The site on the target, a DUF2513 domain-containing protein from Macrococcus, sets a mixed chemical problem. One stretch of strand, Tyr59 to Glu64, offers backbone groups that want hydrogen-bond partners, with the ring of His60 among them. Asp72 and Glu64 bring negative charge, while Phe77 and Tyr78 form an aromatic patch. A binder has to satisfy all of these at once.

Target sequence: MELNRELLIFILQTINLHQSNQLSLEQLKTLTVNQFSNVSEELFISHFNHLSDKCYLTYHNTLEGNDRYIYDLGLTFYGATALRQHISNRQFK

Starting binder sequence: SEEEEEEFLREAVRKFKRAREYLSKKPGLRIELFIAVAPGSRAVIVITATEDGKLLFELAEEKPSSEEAKKRLKKLKEILKEILK

Here is the predicted structure of the unmutated complex.
Amino acid sequence: MELNRELLIFILQTINLHQSNQLSLEQLKTLTVNQFSNVSEELFISHFNHLSDKCYLTYHNTLEGNDRYIYDLGLTFYGATALRQHISNRQFK
Amino acid sequence: SEEEEEEFLREAVRKFKRAREYLSKKPGLRIELFIAVAPGSRAVIVITATEDGKLLFELAEEKPSSEEAKKRLKKLKEILKEILK
């Protein structure tokens, strides 16, 4: 699965903007596919997982049989730092 | 850094209080919390509401360990005991 830098930045930005409102993964997915017409659910999930694996994200995940629900998405200090660095690079280009 | 530590503590408290609120409405449930404890390091904590109404927690995953991460994990456990009592 190829990683798309613009998609990674959009996910971080969107979580940053919405994290005080108990953002769910499904809400994040909806916002993402509205912004990127060619993003499949599979591509979205792979990018989300990539950010989570880097320890950039914090969230709750319910453990109810097969009914998994990820919510209260937020950026860790490290995720916020990564986002800030990407924004700075854009401003200087 | 002091900024990093302050943000960590603030976020941990917020996450734990929201987990407590969720579980108070649905006894018998479990949730896991994904919390960074150092660069490239996280704790995954499972909080369970028992049938008698108590909230218990356990460390489900920790990767990778460092002295900074160990210190923060100890603080997380202290905060959890306070909030979930």

The starting minibinder meets the site mainly with its first helix and first strand. In the helix, binder Arg14, Lys15 and Arg18 face target Asp72, and Glu4 reaches target Tyr78. In the strand, the backbones of Glu32 and Phe34 pair with those of target Asn61 and Tyr59.

The complexes are predicted structures and the binding verdicts are calculated from them, so nothing here has been measured. Each round tests one substitution on the parent sequence, meaning the best design so far, and only a substitution that improves on the parent is carried forward.

## Round 1: Leu29Arg

Problem: Binder Leu29 lies in the loop between the first helix and first strand. What happens when this hydrophobic side chain becomes a long, positively charged one?

Solution: Predicted affinity is essentially unchanged, and the parent sequence stays. Leu29 rests against target Glu64; Arg29 forms a salt bridge with it instead. Elsewhere, binder Ile31 gains contact with target Tyr71, but Arg30 loses its backbone pairing with target Leu63. The gain in charge pairing may be offset by that loss.

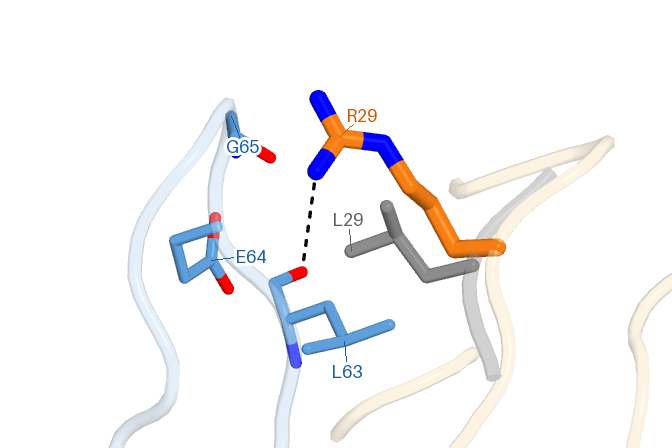
Close-up of Leu29Arg, with the old side chain in gray, the new one in orange and target residues Leu63, Glu64 and Gly65 in blue. These views use one predicted model apiece and draw its polar contacts as dashes; only those that persist from model to model count as bonds in the text.

## Round 2: Leu29Met

Problem: At the same loop position, methionine keeps the hydrophobic character but is more flexible. Does that matter?

Solution: The calculation sees no real difference, so Leu29 remains. Met29 still packs against target Glu64, as leucine does, and binder Ile31 again picks up target Tyr71. Similar side chains making a similar contact plausibly account for the tie.

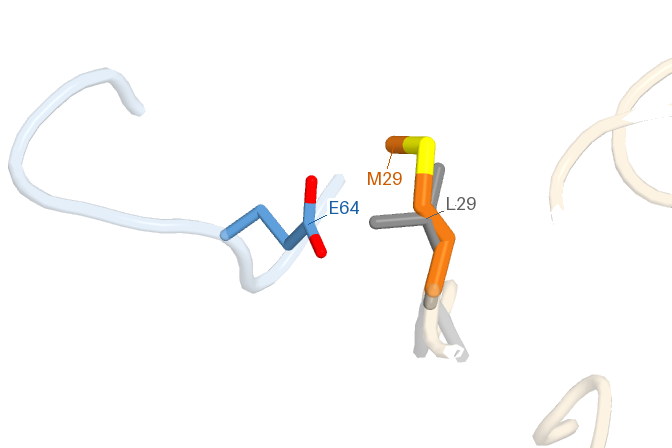
Close-up of Leu29Met beside target residue Glu64.

## Round 3: Val46Tyr

Problem: Binder Val46, in the second strand, has no steady contact with the target. What does a large aromatic side chain do here?

Solution: This substitution is predicted to bind about as well as the parent sequence, which is kept. Tyr46 does reach the target, packing on Leu63, where valine reaches nothing steadily. The contacts don't show why this addition brings no predicted benefit.

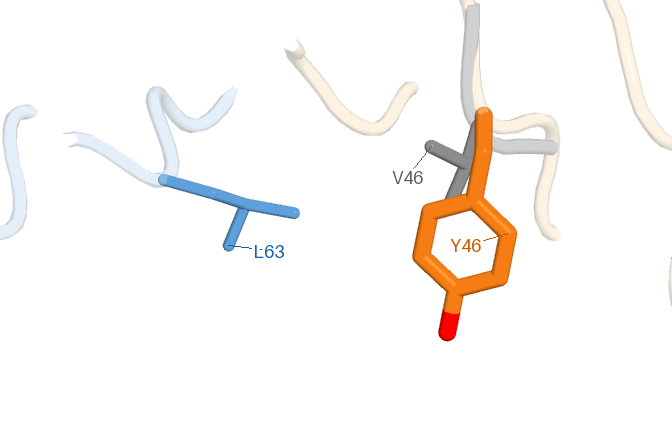
Close-up of Val46Tyr with target residue Leu63.

## Round 4: Lys15Ala

Problem: Binder Lys15 sits in the first helix. What is the effect of cutting its long, charged side chain back to a methyl group?

Solution: The substitution is strongly disfavored by the calculation, and Lys15 stays. In the parent sequence, the lysine side chain forms a salt bridge with target Asp72 and a hydrogen bond to that residue's backbone. It also packs on target Thr58 and His60, while its own backbone hydrogen-bonds to His60. Ala15 keeps only slight contact with His60. Binder Glu11 gains contact with target Thr76, which does not make up the difference. The likely reason is that alanine has neither the charge nor the length to replace lysine.

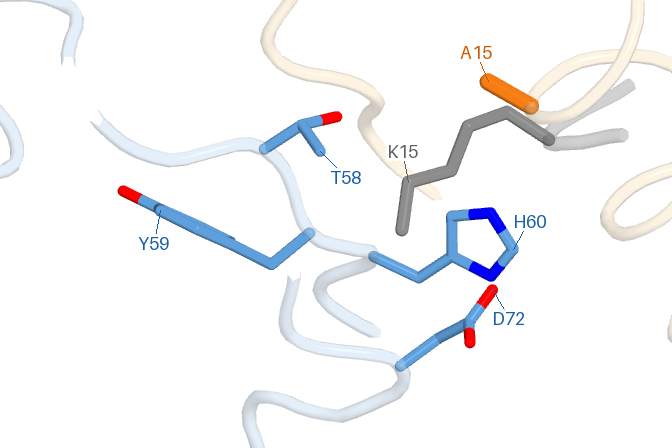
Close-up of Lys15Ala with target residues Thr58, Tyr59, His60 and Asp72.

## Round 5: Phe8Ile

Problem: Binder Phe8, also in the first helix, makes no steady target contact. Could a smaller, non-aromatic hydrophobic residue serve differently?

Solution: Yes: Phe8Ile is predicted to bind better, and it joins the parent sequence. Ile8 packs on target Tyr78, a contact phenylalanine does not hold steadily. The backbone pairing between binder Arg30 and target Leu63 is lost along the way. The new hydrophobic contact probably contributes to the gain.

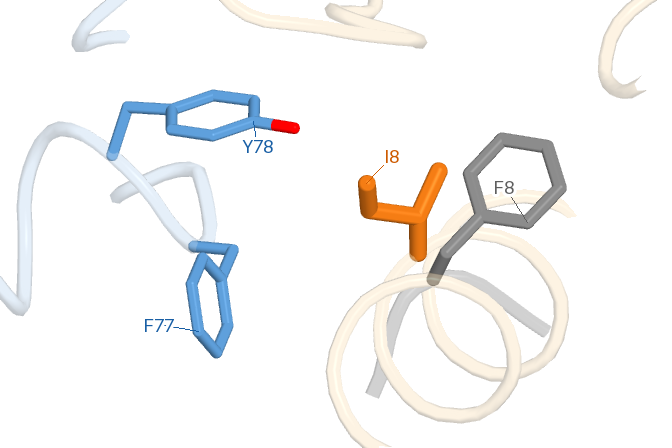
Close-up of Phe8Ile with target residues Phe77 and Tyr78.

## Round 6: Ala19Met

Problem: The parent sequence now carries Ile8. Binder Ala19 is a small residue in the first helix. What does a much longer hydrophobic side chain do in its place?

Solution: Predicted affinity decreases, so Ala19 is retained. Both alanine and methionine pack on target His60, and no other contact is seen to change. The contacts therefore do not explain the result, though the extra bulk may fit poorly.

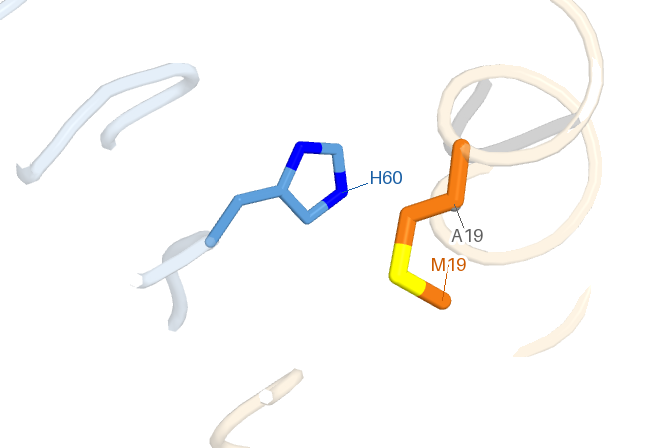
Close-up of Ala19Met with target residue His60.

## Round 7: Ala36Gln

Problem: Binder Ala36 lies in the first strand. How does the interface respond to a larger, polar side chain there?

Solution: It is predicted to bind much worse, and Ala36 stays. That is surprising from the contacts alone. Alanine packs on target Thr76 and Tyr78; Gln36 keeps both, adds Cys55 and hydrogen-bonds to Thr76. Binder Arg18 also gains packing on target Gln22, Arg30 regains its backbone pairing with Leu63, and Arg42 forms a salt bridge with Asp53. The contact list cannot account for the drop; a cost of placing a polar group here is one possibility.

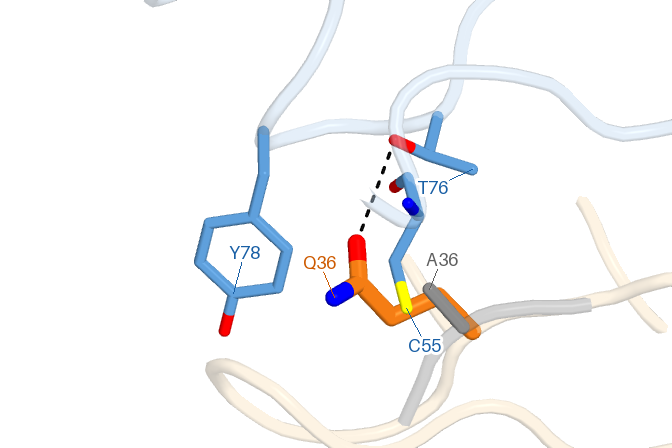
Close-up of Ala36Gln with target residues Cys55, Thr76 and Tyr78.

## Round 8: Leu33Arg

Problem: Binder Leu33 is a hydrophobic residue in the first strand. Can a long, positively charged side chain stand in for it?

Solution: The calculation disfavors this heavily, and leucine remains. Leu33 packs on target His60, whereas the prediction cannot settle on a position for Arg33, so no reliable contact replaces the old one. A plausible reason is that a charged side chain is a poor substitute for a hydrophobic one at this spot.

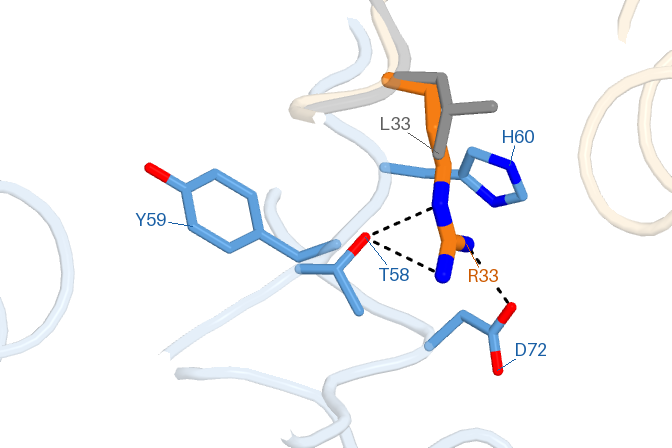
Close-up of Leu33Arg with target residues Thr58, Tyr59, His60 and Asp72.

## Round 9: Glu11Gln

Problem: In the first helix, binder Glu11 is exchanged for glutamine, nearly the same in shape but uncharged. Is the charge worth keeping?

Solution: Here the neutral residue is favored by the calculation, and Gln11 joins Ile8 in the parent sequence. Glu11 has only a glancing contact with target Leu75, while the Gln11 side chain hydrogen-bonds to that residue's backbone. Binder Lys15 gains packing on target Tyr59 and loses packing on Asp72. The new hydrogen bond is a reasonable, though unproven, source of the improvement.

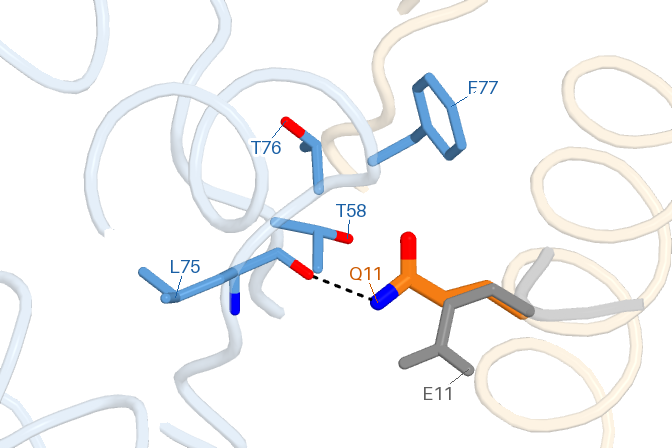
Close-up of Glu11Gln with target residues Thr58, Leu75, Thr76 and Phe77.

## Round 10: Leu29Arg

Problem: The loop substitution from the first round returns, now alongside Ile8 and Gln11. Does the new background change the answer?

Solution: It does not: predicted affinity again stays level, and Leu29 is kept. Leucine lightly touches target Thr62, Leu63 and Glu64; Arg29 lightly touches only Leu63 and this time forms no salt bridge. Binder Tyr22 gains packing on Thr62 and Arg42 a hydrogen bond to Ser52, while Lys15 loses Tyr59 and Lys26 loses its salt bridge with Glu64. These gains and losses may roughly cancel.

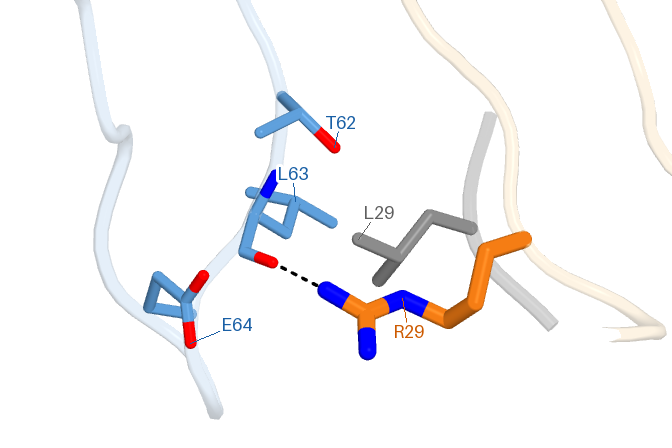
Close-up of Leu29Arg in the newer parent sequence, with target residues Thr62, Leu63 and Glu64.

## Round 11: Phe34Pro

Problem: Binder Phe34 is an aromatic residue in the first strand. What follows from replacing it with proline, which has no aromatic ring and a backbone less able to hydrogen-bond?

Solution: The two are predicted to bind about equally well, and phenylalanine stays. Pro34 keeps the backbone hydrogen bond to target Thr58 and packing on Tyr59, but loses the backbone pairing with Tyr59 and packing on Asn61. Binder Arg18 gains Gln22 and His60, and Leu29 gains Thr62. Lost as well are the contact of Lys15 with Tyr59 and the hydrogen bonds of Tyr22 to Glu64 and of the Arg30 backbone to Thr62. The new packing may compensate, but the contacts do not settle it.

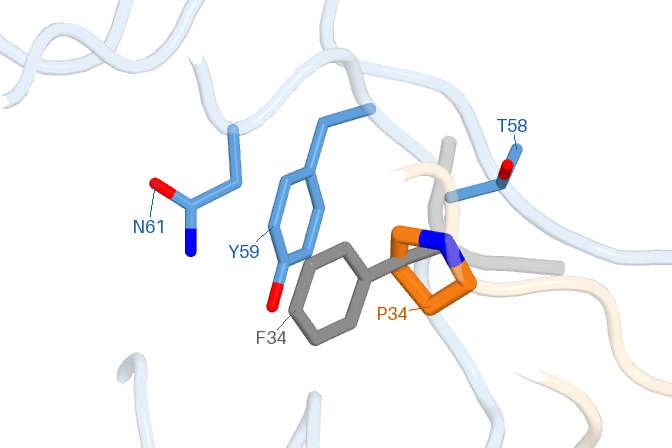
Close-up of Phe34Pro with target residues Thr58, Tyr59 and Asn61.

## Round 12: Ala36Val

Problem: Binder position 36 is tested again, this time with a side chain that is larger than alanine but still hydrophobic. How does it compare?

Solution: Valine leaves predicted affinity about where it was, so alanine remains. Val36 keeps target Thr76 and Tyr78 and adds Cys55, just as glutamine did. Binder Ile8 also gains Phe77, and the Arg18 side chain hydrogen-bonds to the backbone of Gln19. Since valine is tolerated and glutamine is not, polarity may be what the position resists.

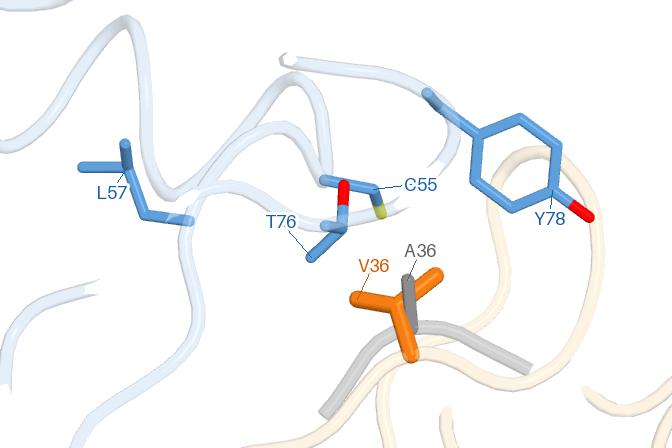
Close-up of Ala36Val with target residues Cys55, Leu57, Thr76 and Tyr78.

## Round 13: Glu32Gln

Problem: In the first strand, binder Glu32 loses its negative charge but keeps its approximate shape. Does this repeat the exchange at position 11?

Solution: No, this time the exchange is predicted to bind worse, and Glu32 stays. Gln32 keeps both the backbone pairing and the hydrogen bond with target Asn61, and even adds packing on Leu63. The losses are elsewhere: binder Lys15 leaves Tyr59, and the Arg30 backbone loses its hydrogen bond to Thr62. The missing charge may matter, though no direct contact proves it.

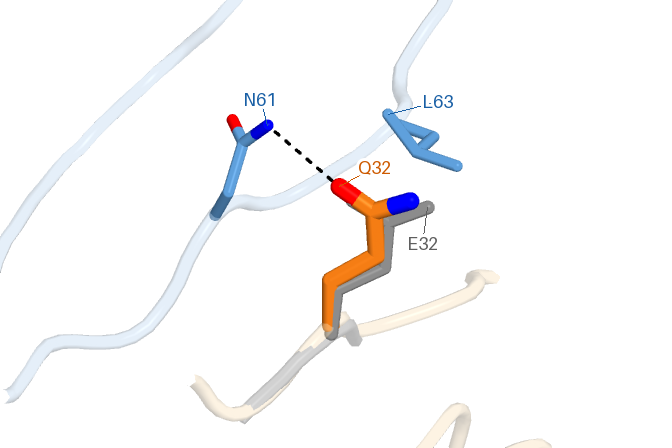
Close-up of Glu32Gln with target residues Asn61 and Leu63.

## Round 14: Ile8Asp

Problem: Binder Ile8, carried in the parent sequence, is replaced by a short, negatively charged residue. Can it work beside the target's aromatic patch?

Solution: Aspartate is predicted to bind more weakly, and Ile8 is kept. Asp8 gives up target Tyr78 but packs on Thr76 and Phe77, with a side-chain hydrogen bond to the Phe77 backbone. Nearby, binder Glu4 loses both its hydrogen bond to and packing on Tyr78, and Glu7 loses Phe77. Gains farther off, Arg18 on His60, Tyr22 to Gln22 and Leu29 on Thr62, do not rescue it. A charged group probably suits this aromatic surface less well than a hydrophobic one.

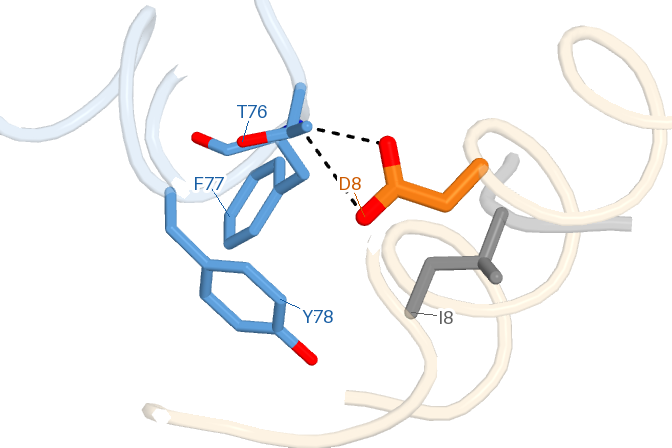
Close-up of Ile8Asp with target residues Thr76, Phe77 and Tyr78.

## Round 15: Arg18Ile

Problem: Binder Arg18, in the first helix, becomes a hydrophobic residue. How much does its positive charge matter?

Solution: Rather little, it seems: predicted affinity holds steady, and Arg18 remains. Arginine packs on target Asp72 and forms a salt bridge with it; Ile18 packs on His60 instead. Binder Arg14 now forms a salt bridge with Asp72, which may cover the missing charge. Lys15 gains His60, and Tyr22 trades its hydrogen bond to Glu64 for one to Gln22, while the Arg30 backbone loses its bond to Thr62.

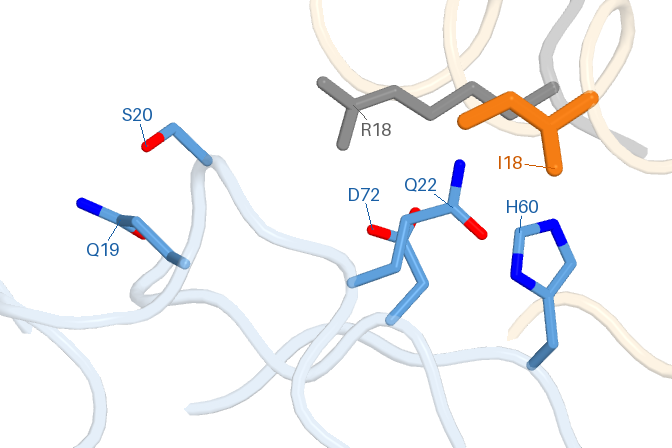
Close-up of Arg18Ile with target residues Gln19, Ser20, Gln22, His60 and Asp72.

## Round 16: Ile31Met

Problem: Binder Ile31 begins the first strand. Is a longer, more flexible hydrophobic side chain an even trade?

Solution: Methionine is disfavored by the calculation, so isoleucine stays. Met31 keeps the packing on target His60 and adds Tyr71, while binder Lys15 loses Tyr59. Those contacts give no clear cause; methionine's greater flexibility is one possible reason.

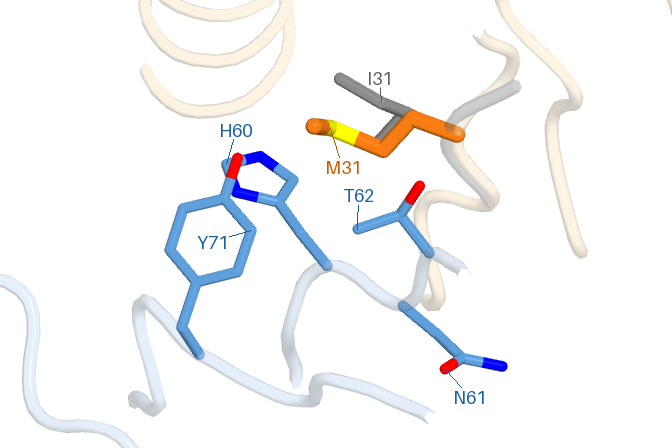
Close-up of Ile31Met with target residues His60, Asn61, Thr62 and Tyr71.

## Round 17: Pro39Arg

Problem: Binder Pro39 sits in the loop after the first strand. What does a long, charged residue do there?

Solution: The result is a near tie, and proline is retained. Both residues pack on target Tyr78, and Arg39 adds a backbone hydrogen bond to it. Binder Lys15 gains Asp72 but loses Tyr59; Arg18 gains Gln22 and His60. The hydrogen bonds of Tyr22 to Glu64 and of the Arg30 backbone to Thr62 disappear. These exchanges may balance out.

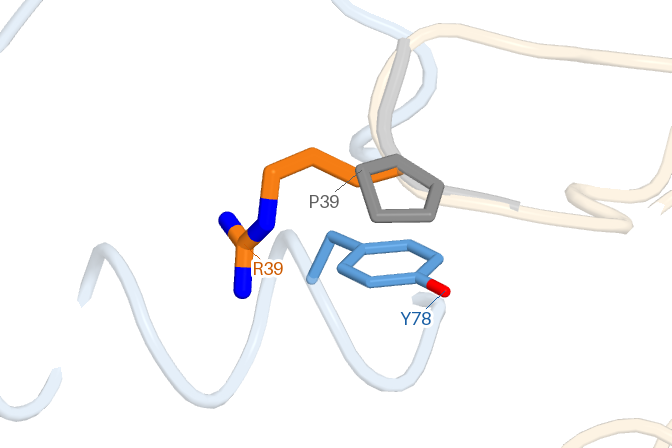
Close-up of Pro39Arg with target residue Tyr78.

## The resulting design

The best design carries two substitutions, Phe8Ile plus Glu11Gln, and is predicted to bind better than the starting sequence.

Final binder sequence: SEEEEEEILRQAVRKFKRAREYLSKKPGLRIELFIAVAPGSRAVIVITATEDGKLLFELAEEKPSSEEAKKRLKKLKEILKEILK

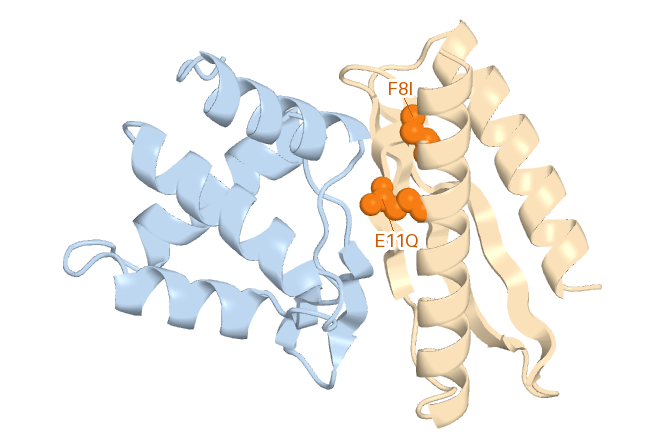
The whole final complex, with the target in pale blue, the binder in pale orange and the side chains that differ from the start as orange spheres.

## What this target wants from a binder

The predictions favor a long, positive side chain at binder position 15, where lysine reaches target Asp72 and packs nearby; alanine costs a great deal. Arg18 shares that acidic partner but appears replaceable.

Around target His60, they favor hydrophobic residues that fit: leucine at 33 rather than arginine, isoleucine at 31 rather than methionine, and small alanine at 19 rather than methionine. Near Thr76 and Tyr78, position 36 accepts alanine or valine, but polar glutamine is strongly disfavored.

Against the aromatic patch, isoleucine at position 8 is preferred to both phenylalanine and aspartate. At position 11, neutral glutamine beats glutamate, probably through its bond to the Leu75 backbone. The reverse holds at 32, where glutamate beats glutamine beside Asn61, so charge has to be judged position by position.

Positions 29, 34, 39 and 46 tolerate the substitutions tried, which makes them less promising places to seek gains. The main things to avoid are shortening Lys15, putting charge at 8 or 33, and putting glutamine at 36. One caution applies throughout: added contacts often bring no predicted gain, so a longer contact list is not by itself a better binder.